# Editing a nanobody against arsenate reductase

The target, bacterial arsenate reductase: MSIIIYHNPKCSKSRTTLAILEQKNVDFEIIKYLENPPTINELKQLLIDLKLEARLLIRKGELEYKEKGLDDKHLTEDQLISAMVKTPKLIERPIVRTSKGVVIGRPPENIFSIL

The starting nanobody, numbered sequentially along its chain: QVQLQESGGGLVQAGGSLRLSCAASGYTLSRYLMGWYRQAPGKEREFVAAINIDGITFYADSVKGRFTISRDNAKNTVYLQMNSLKPEDTAVYYCAALDVYGSGGKRYWGQGTQVTVSS

Structure prediction before any mutation:
């Protein structure tokens, strides 16, 4: 399995994580998830491997979080995942996947544990 | 396509200094993660230094404190200042560009410039 970074070039932590991958001289693929979001099944698997509930992956500071009523505690895991797939800016970033696991690069040095 | 041209290589005595340049044409470098790599005969190409689009720099441990990467976006050029050179720094040095806004992780490479450090 190749290394994948779910990347937002406007995010400084995403850019730093990308530079660490380059520094480590590993082969990797860049997915600009704002343009090419994960499928529902892909995001479910990322959450399983992150060991995170969907609510902990959602960026709560985005306007769309409040506008879509995503703070409602009655929303199911599947409803939150669907919201992130439909509105990818809600997804925390960067996410890095390797054969050893998945982490969020916040701080970017988190990726060392899966390299 | 981005085309990269290295210059500034040569023969230098141990302890000396060289400054490598990497000039780009075809595209502006301001959106590229720029790097220097080197390859000695019979060895794999290894990372030397990188500078991302916001100016943060990264170095291999073997060159940290001796080499400095910088960029001049107005001249579309990246530099590698190499001080306190050692014989083990002898290699062909390659400039590389990675499009930070692109998908897929494709890199563009220059043709390389020879650096030889004599005792």
């Amino acid at each position: 399995m190749s290394i994948i970074i779910y990347h937002n070039p406007k995010c400084s932590k995403s850019r730093t994580t990308l530079a660490i991958l380059e520094q480590k001289n590993v082969d990797f693929e860049i997915i600009k998830y704002l343009e090419n979001p994960p499928t529902i099944n892909e995001l479910k698997q990322l959450l399983i491997d992150l060991k995170l509930e969907a609510r902990l992956l959602i960026r709560k500071g985005e306007l769309e979080y409040k506008e879509k009523g995503l703070d409602d505690k009655h929303l199911t895991e599947d409803q939150l995942i669907s919201a992130m797939v439909k509105t990818p800016k809600l997804i925390e970033r960067p996410i890095v996947r390797t054969s050893k696991g998945v982490v969020i690069g916040r701080p970017p040095e988190n990726i060392f544990s899966i390299l | 396509q981005v085309q990269l041209q290295e210059s500034g290589g040569g023969l230098v005595q141990a302890g000396g200094s060289l400054r490598l340049s990497c000039a780009a044409s075809g595209y502006t470098l301001s959106r590229y993660l720029m790097g220097w790599y080197r390859q000695a005969p019979g060895k794999e190409r290894e990372f030397v230094a990188a500078i991302n689009i916001d100016g943060i720099t990264f170095y291999a441990d073997s060159v940290k404190g001796r080499f400095t990467i910088s960029r001049d976006n107005a001249k579309n050029t990246v530099y590698l200042q190499m001080n306190s050179l050692k014989p083990e720094d002898t290699a062909v040095y390659y400039c590389a560009a990675l499009d930070v806004y692109g998908s897929g992780g494709k890199r563009y490479w220059g043709q390389g410039t020879q650096v030889t450090v004599s005792s």

All structures and changes in binding described here are computed predictions, not laboratory observations.

1. The binder's Asn52 only grazes target Arg15 and Thr16, while Tyr59, also in CDR2, makes a backbone hydrogen bond to target Gln23. What does Asn52Ser+Tyr59His do? Predicted affinity is lower than for the starting nanobody, which remains the working design. Ser52 has no steady contact and His59 hardly reaches Gln23, although binder Phe58 gains packing on target Ile20. The lost hydrogen bond may be the cost, but the two edits cannot be separated.

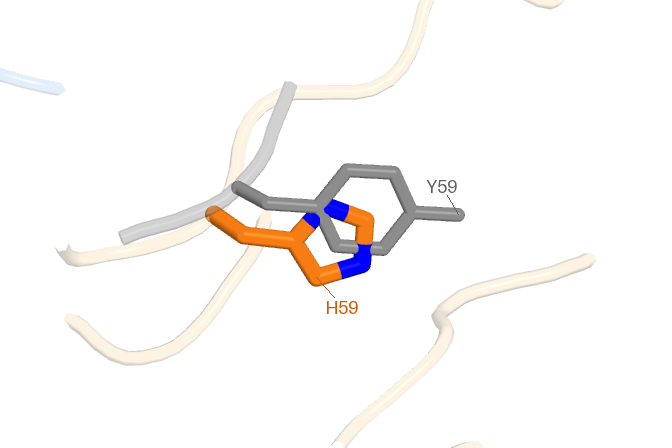
Tyr59His is shown with the old side chain gray and the new one orange; target residues, blue in other close-ups, are too distant to be drawn. These views use one predicted model apiece and draw its polar contacts as dashes; the text goes by what most predictions agree on, which may be fewer bonds.

2. In CDR3, Gly104 shares a backbone-to-backbone hydrogen bond with target Ile30. How does Gly104Leu fare? It scores far below the working design, and the binder can no longer be placed reliably on the target. Leucine is probably too bulky for a spot where the two backbones run so close.

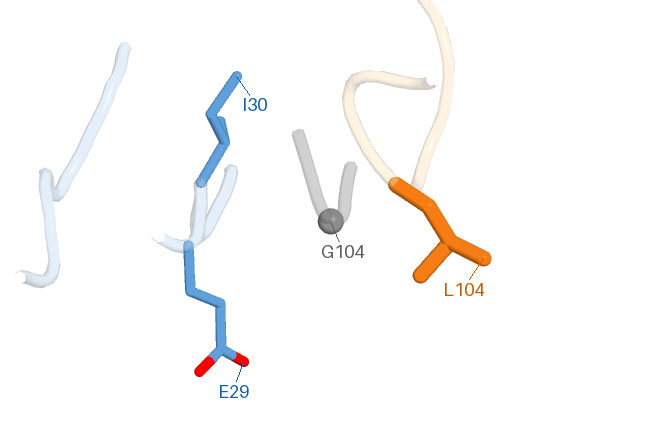
Gly104Leu is shown beside target Glu29 and Ile30.

3. What follows from Ile53Pro+Gly102Asp, given that Ile53 rests against target Arg15 and Gly102 just brushes target Ile30 and Lys32? The predicted effect is strongly negative, with no dependable bound arrangement. Proline restricts the backbone and replacing glycine removes flexibility, so either edit could distort its loop.

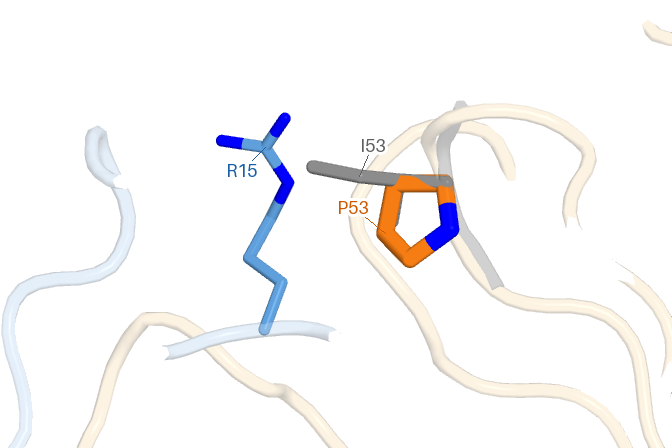
Ile53Pro is laid onto the earlier design's pose, next to target Arg15.

4. Binder Phe58 lies on target Ala19 and Gln23, while binder Tyr101 covers target Pro9 and makes a backbone hydrogen bond to target Lys32. Where does Phe58Tyr+Tyr101Ile land? It comes out far behind in the prediction, and its binding mode is uncertain. The added hydroxyl at 58 or the missing ring at 101 could be responsible.

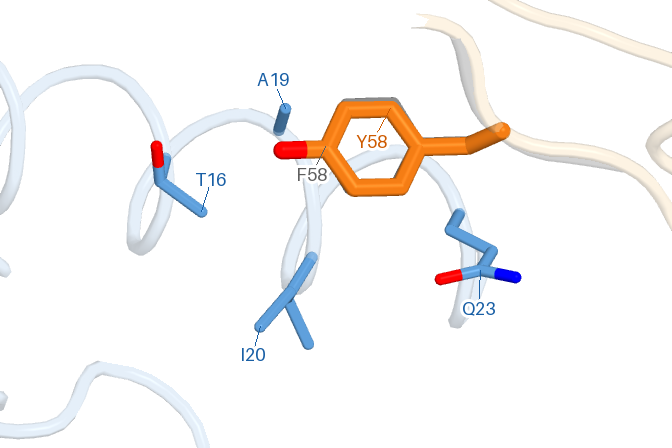
Phe58Tyr is overlaid on the earlier pose, with target Thr16, Ala19, Ile20 and Gln23.

5. Binder Val100 nestles among target Pro9, Arg15 and Leu18, with a backbone hydrogen bond to target His7, and binder Gly104 bonds to the backbone of target Ile30. What happens with Val100Ala+Gly104Ser? Predicted affinity is much lower, and no convincing complex emerges. Alanine offers less nonpolar surface and serine adds a side chain near the target, but this variant alone cannot tell which matters.

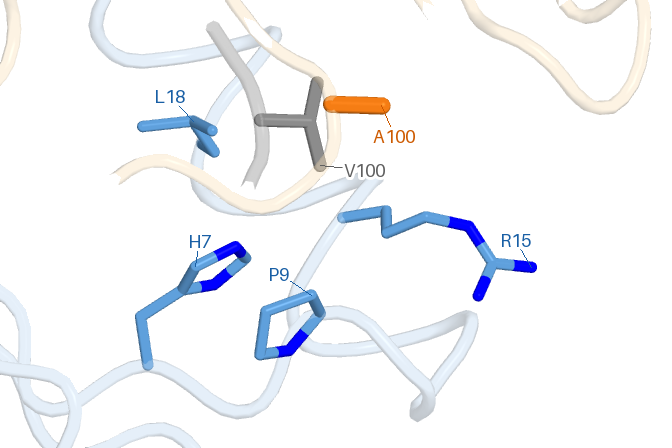
Val100Ala appears among target His7, Pro9, Arg15 and Leu18.

6. Tyr101Phe removes only the hydroxyl from the binder residue that contacts target Pro9 and Lys32. Does the prediction move? Yes, the variant scores below the working design. Phe101 keeps both the packing against Pro9 and the backbone hydrogen bond to Lys32, so the contacts do not explain the drop.

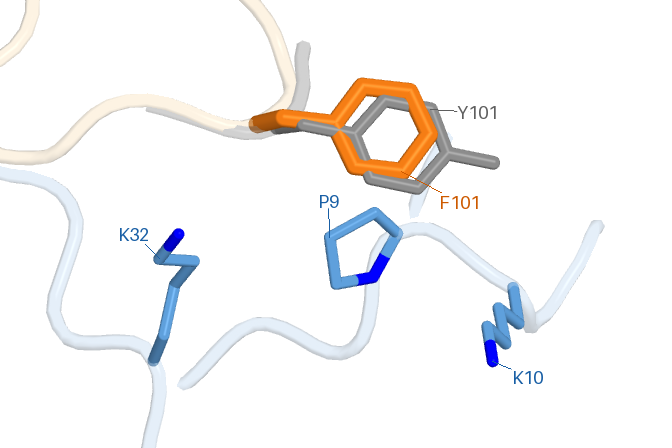
Tyr101Phe is drawn with target Pro9, Lys10 and Lys32.

7. Leu33 in CDR1 presses on target Ala19 and Glu22, and Leu98 in CDR3 on target Leu18 and Phe28. What is the result of Leu33Ile+Leu98Val? The predicted effect is large and negative, leaving the binder's placement unresolved. Both new side chains are hydrophobic, but they branch closer to the backbone and valine is shorter, so shape probably matters at one or both sites.

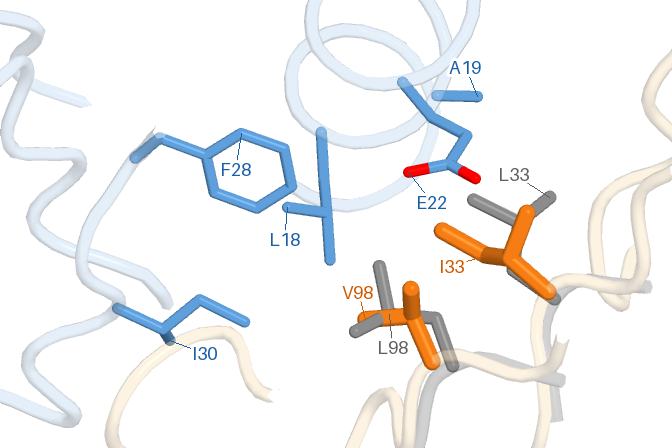
Leu33Ile+Leu98Val is shown with target Leu18, Ala19, Glu22, Phe28 and Ile30.

8. What does Gly104Ser do by itself, at the glycine whose backbone bonds to that of target Ile30? Predicted affinity is higher, and this variant becomes the working design. Ser104 loses that bond and only skims Ile30, so its own contacts do not explain the gain. The interface may settle differently: binder Asn52 and Arg107 now bond to the target backbone at Arg15 and Val26, respectively, while binder Tyr59 and Val100 lose some contact. The result also points to Val100Ala as the likely liability in variant 5.

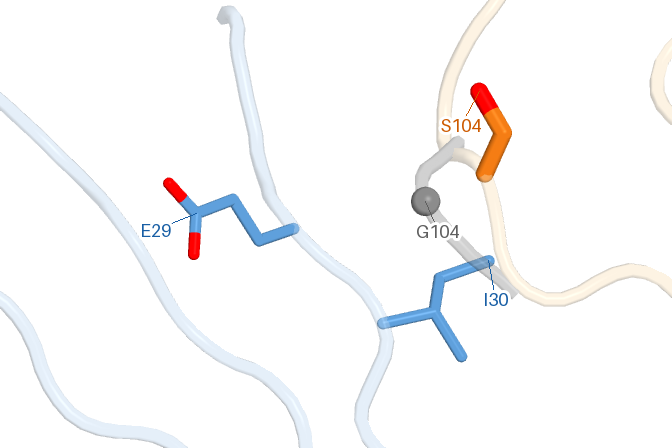
Gly104Ser is shown next to target Glu29 and Ile30.

9. Binder Val100 now contacts target His7 and Arg15, while binder Arg107 packs and forms a salt bridge with target Glu22, besides bonding to the backbone of target Val26. How does Val100Thr+Arg107Lys compare? It scores far below the working design. Thr100 keeps the His7 bond and Lys107 the salt bridge, but their other contacts go. Binder Tyr37 loses its bond to the Glu22 backbone, and binder Tyr37 and Arg45 let go of target Asn25, though binder Phe58 picks up target Ile20. Polar threonine may suit the valine's site poorly, but neither edit is isolated.

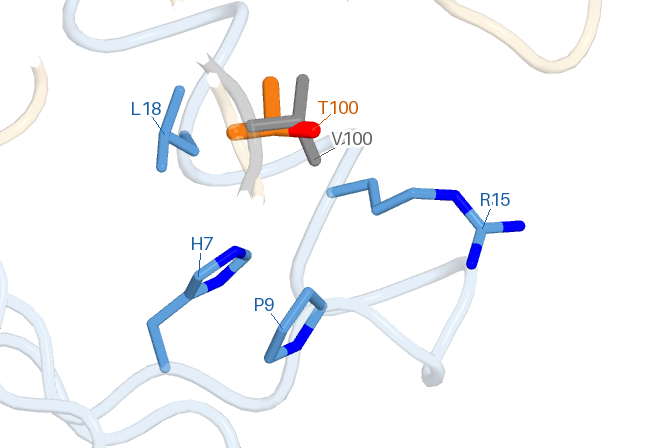
Val100Thr is drawn with target His7, Pro9, Arg15 and Leu18.

10. Binder Gly105 makes only glancing contact with target Phe28 and Ile30. What comes of Gly105Asn? The variant falls far behind in the prediction, with no trustworthy bound structure. Asparagine's amide may be too large to fit alongside this target strand.

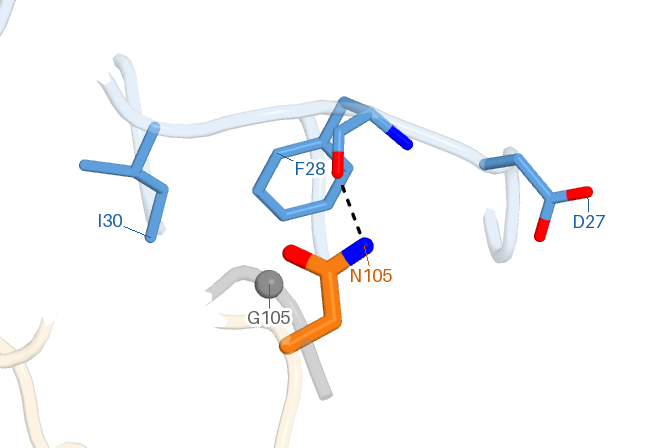
Gly105Asn appears beside target Asp27, Phe28 and Ile30.

11. Val100Ile adds one carbon to the binder residue that leans on target Arg15 and bonds through its backbone to target His7. Which way does predicted affinity go? It is much lower. Ile100 keeps both contacts and also reaches target Leu18. However, binder Asn52 loses its bond to the Arg15 backbone, and binder Tyr37 loses its bond to the target Glu22 backbone and its packing on target Asn25. The extra bulk seems to gain a local contact by shifting the binder elsewhere.

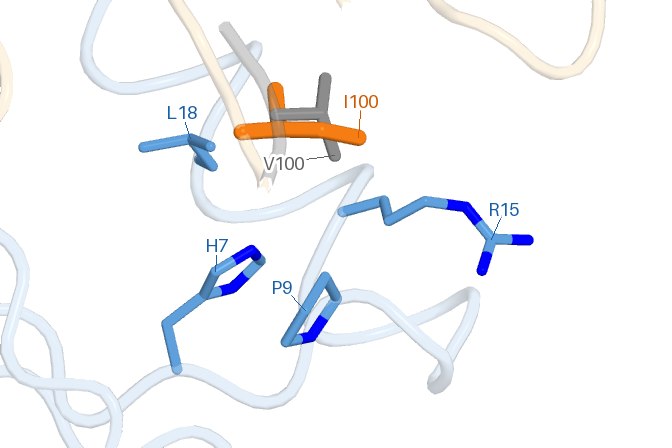
Val100Ile is shown among target His7, Pro9, Arg15 and Leu18.

12. Binder Tyr59 now scarcely meets target Gln23, and binder Ser103 sits at the fringe of target Ile30 and Lys32. What does Tyr59Ser+Ser103Arg bring? The predicted effect is strongly negative, and the complex becomes uncertain. Arginine might be repelled by Lys32, or losing the tyrosine might unsettle CDR2; such light contacts do not decide the matter.

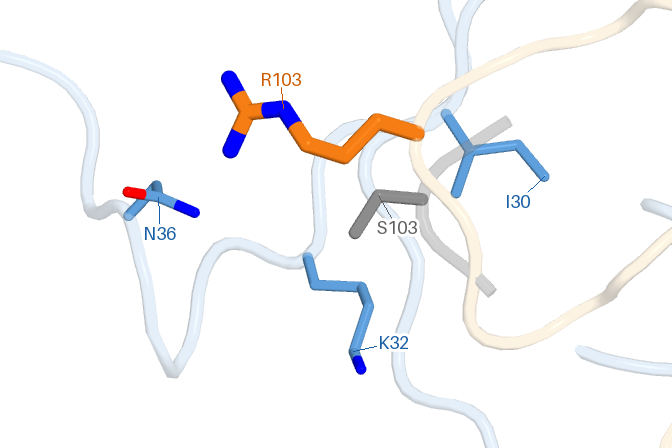
Ser103Arg is drawn near target Ile30, Lys32 and Asn36.

13. How does Tyr59Phe+Leu98Thr perform, where Tyr59 grazes target Gln23 and Leu98 lies against target Leu18 and Phe28? It scores far below the working design and yields no reliable placement. A short, polar threonine is plausibly a poor partner for those two hydrophobic residues, although a contribution from Tyr59Phe cannot be excluded.

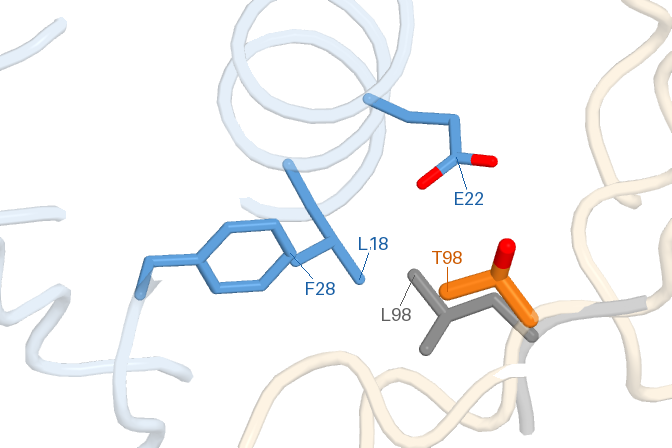
Leu98Thr is laid onto the earlier pose, with target Leu18, Glu22 and Phe28.

14. Binder Arg107 lies along target Glu22, pairs with its charge and bonds to the backbone of target Val26. What is the effect of Arg107Ser? Predicted affinity is far lower, with no well-defined binding mode. Serine is short and uncharged, so it presumably gives up both the salt bridge and the packing.

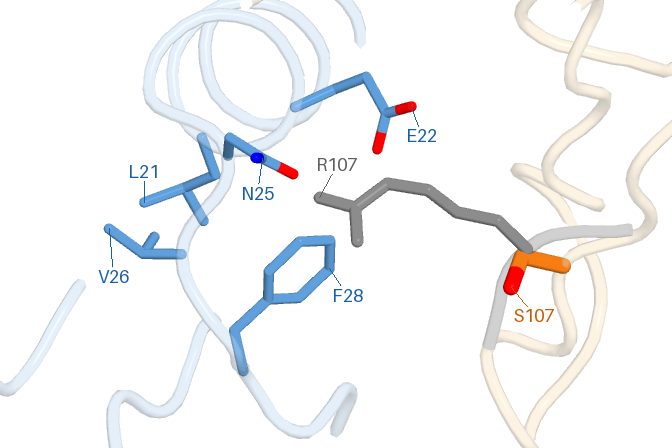
Arg107Ser is overlaid on the earlier pose, with target Leu21, Glu22, Asn25, Val26 and Phe28.

15. Tyr101Glu puts an acid at the binder position that covers target Pro9 and makes a backbone bond to target Lys32. How does it do? It comes out far behind in the prediction. Glu101 retains both contacts, but target Arg15 loses its hydrogen bond from binder Asn52 and its packing with binder Val100. The tyrosine side chain may help seat CDR3 in a way that flexible, charged glutamate cannot.

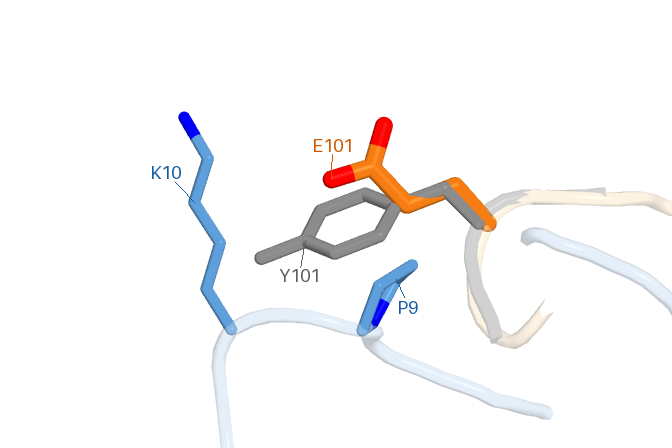
Tyr101Glu is shown with target Pro9 and Lys10.

16. Binder Asn52 donates a hydrogen bond to the backbone of target Arg15. What happens with Asn52Trp? The predicted effect is sharply negative, and the binder finds no credible position. The large indole probably cannot fit where asparagine approaches the target helix.

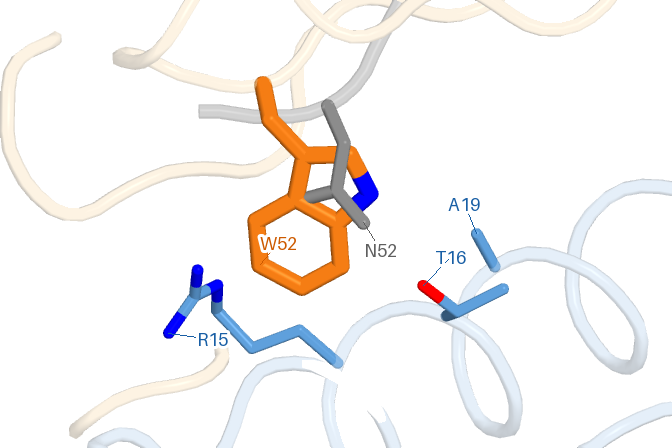
Asn52Trp appears beside target Arg15, Thr16 and Ala19.

17. Binder Gly105 lightly brushes target Phe28 and Ile30, and binder Arg107 engages target Glu22 and Val26. Where does Gly105Ser+Arg107Lys land? It scores above the working design and replaces it. Ser105 packs against Phe28 and hydrogen-bonds to its backbone. Lys107 gives up the Val26 bond but keeps the packing and salt bridge with Glu22, which binder Leu98 now also touches. Binder Tyr37 and Arg45 lose their contacts with target Asn25. Serine's new bond may supply the gain while lysine preserves the charge pair, but neither edit is tested alone. Lysine's acceptance here makes Val100Thr the likelier problem in variant 9.

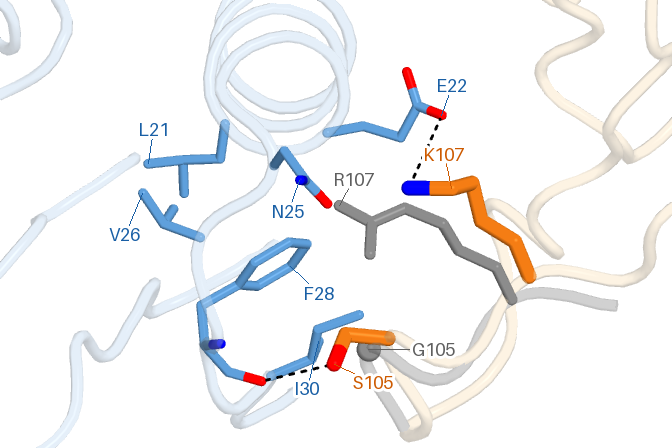
Gly105Ser+Arg107Lys is drawn with target Leu21, Glu22, Asn25, Val26, Phe28 and Ile30.

The best design overall is variant 17, which carries Gly104Ser+Gly105Ser+Arg107Lys. Its predicted affinity is far higher than that of the starting nanobody, and its interface is modelled with confidence.

Its sequence: QVQLQESGGGLVQAGGSLRLSCAASGYTLSRYLMGWYRQAPGKEREFVAAINIDGITFYADSVKGRFTISRDNAKNTVYLQMNSLKPEDTAVYYCAALDVYGSSSKKYWGQGTQVTVSS

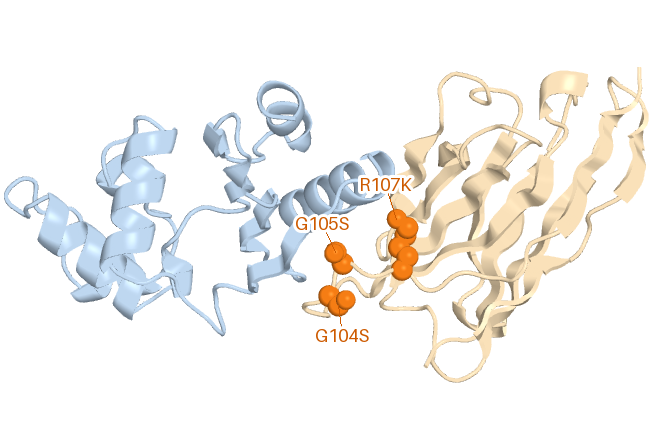
The whole final complex is shown with the target pale blue, the binder pale orange and the side chains that differ from the start as orange spheres.

Against this target, the predictions favor a binder that covers the helix from Arg15 to Gln23 and matches its charges. Target Glu22 calls for a long, positive side chain at binder position 107, either arginine or lysine, supported by binder Tyr37, Leu33 and Leu98. Target Arg15 is held by a salt bridge from binder Asp54, packing from Ile53 and Val100, and a bond from Asn52 to its backbone. The binder's aromatic Phe47 and Phe58 cover target Gln23.

In CDR3, the predictions favor valine at 100, tyrosine at 101 against target Pro9, and small serines at 104 and 105 beside the target strand, the latter tested only together with Lys107. They disfavor bulkier choices such as Trp52, Ile100, Leu104 and Asn105, the replacement of Tyr101, and a short, neutral residue at 107. Variants that shorten Leu98 also fare poorly, though always alongside another edit. Even one extra carbon or one missing hydroxyl can lower predicted affinity, so a conservative edit still needs to be judged across the whole interface.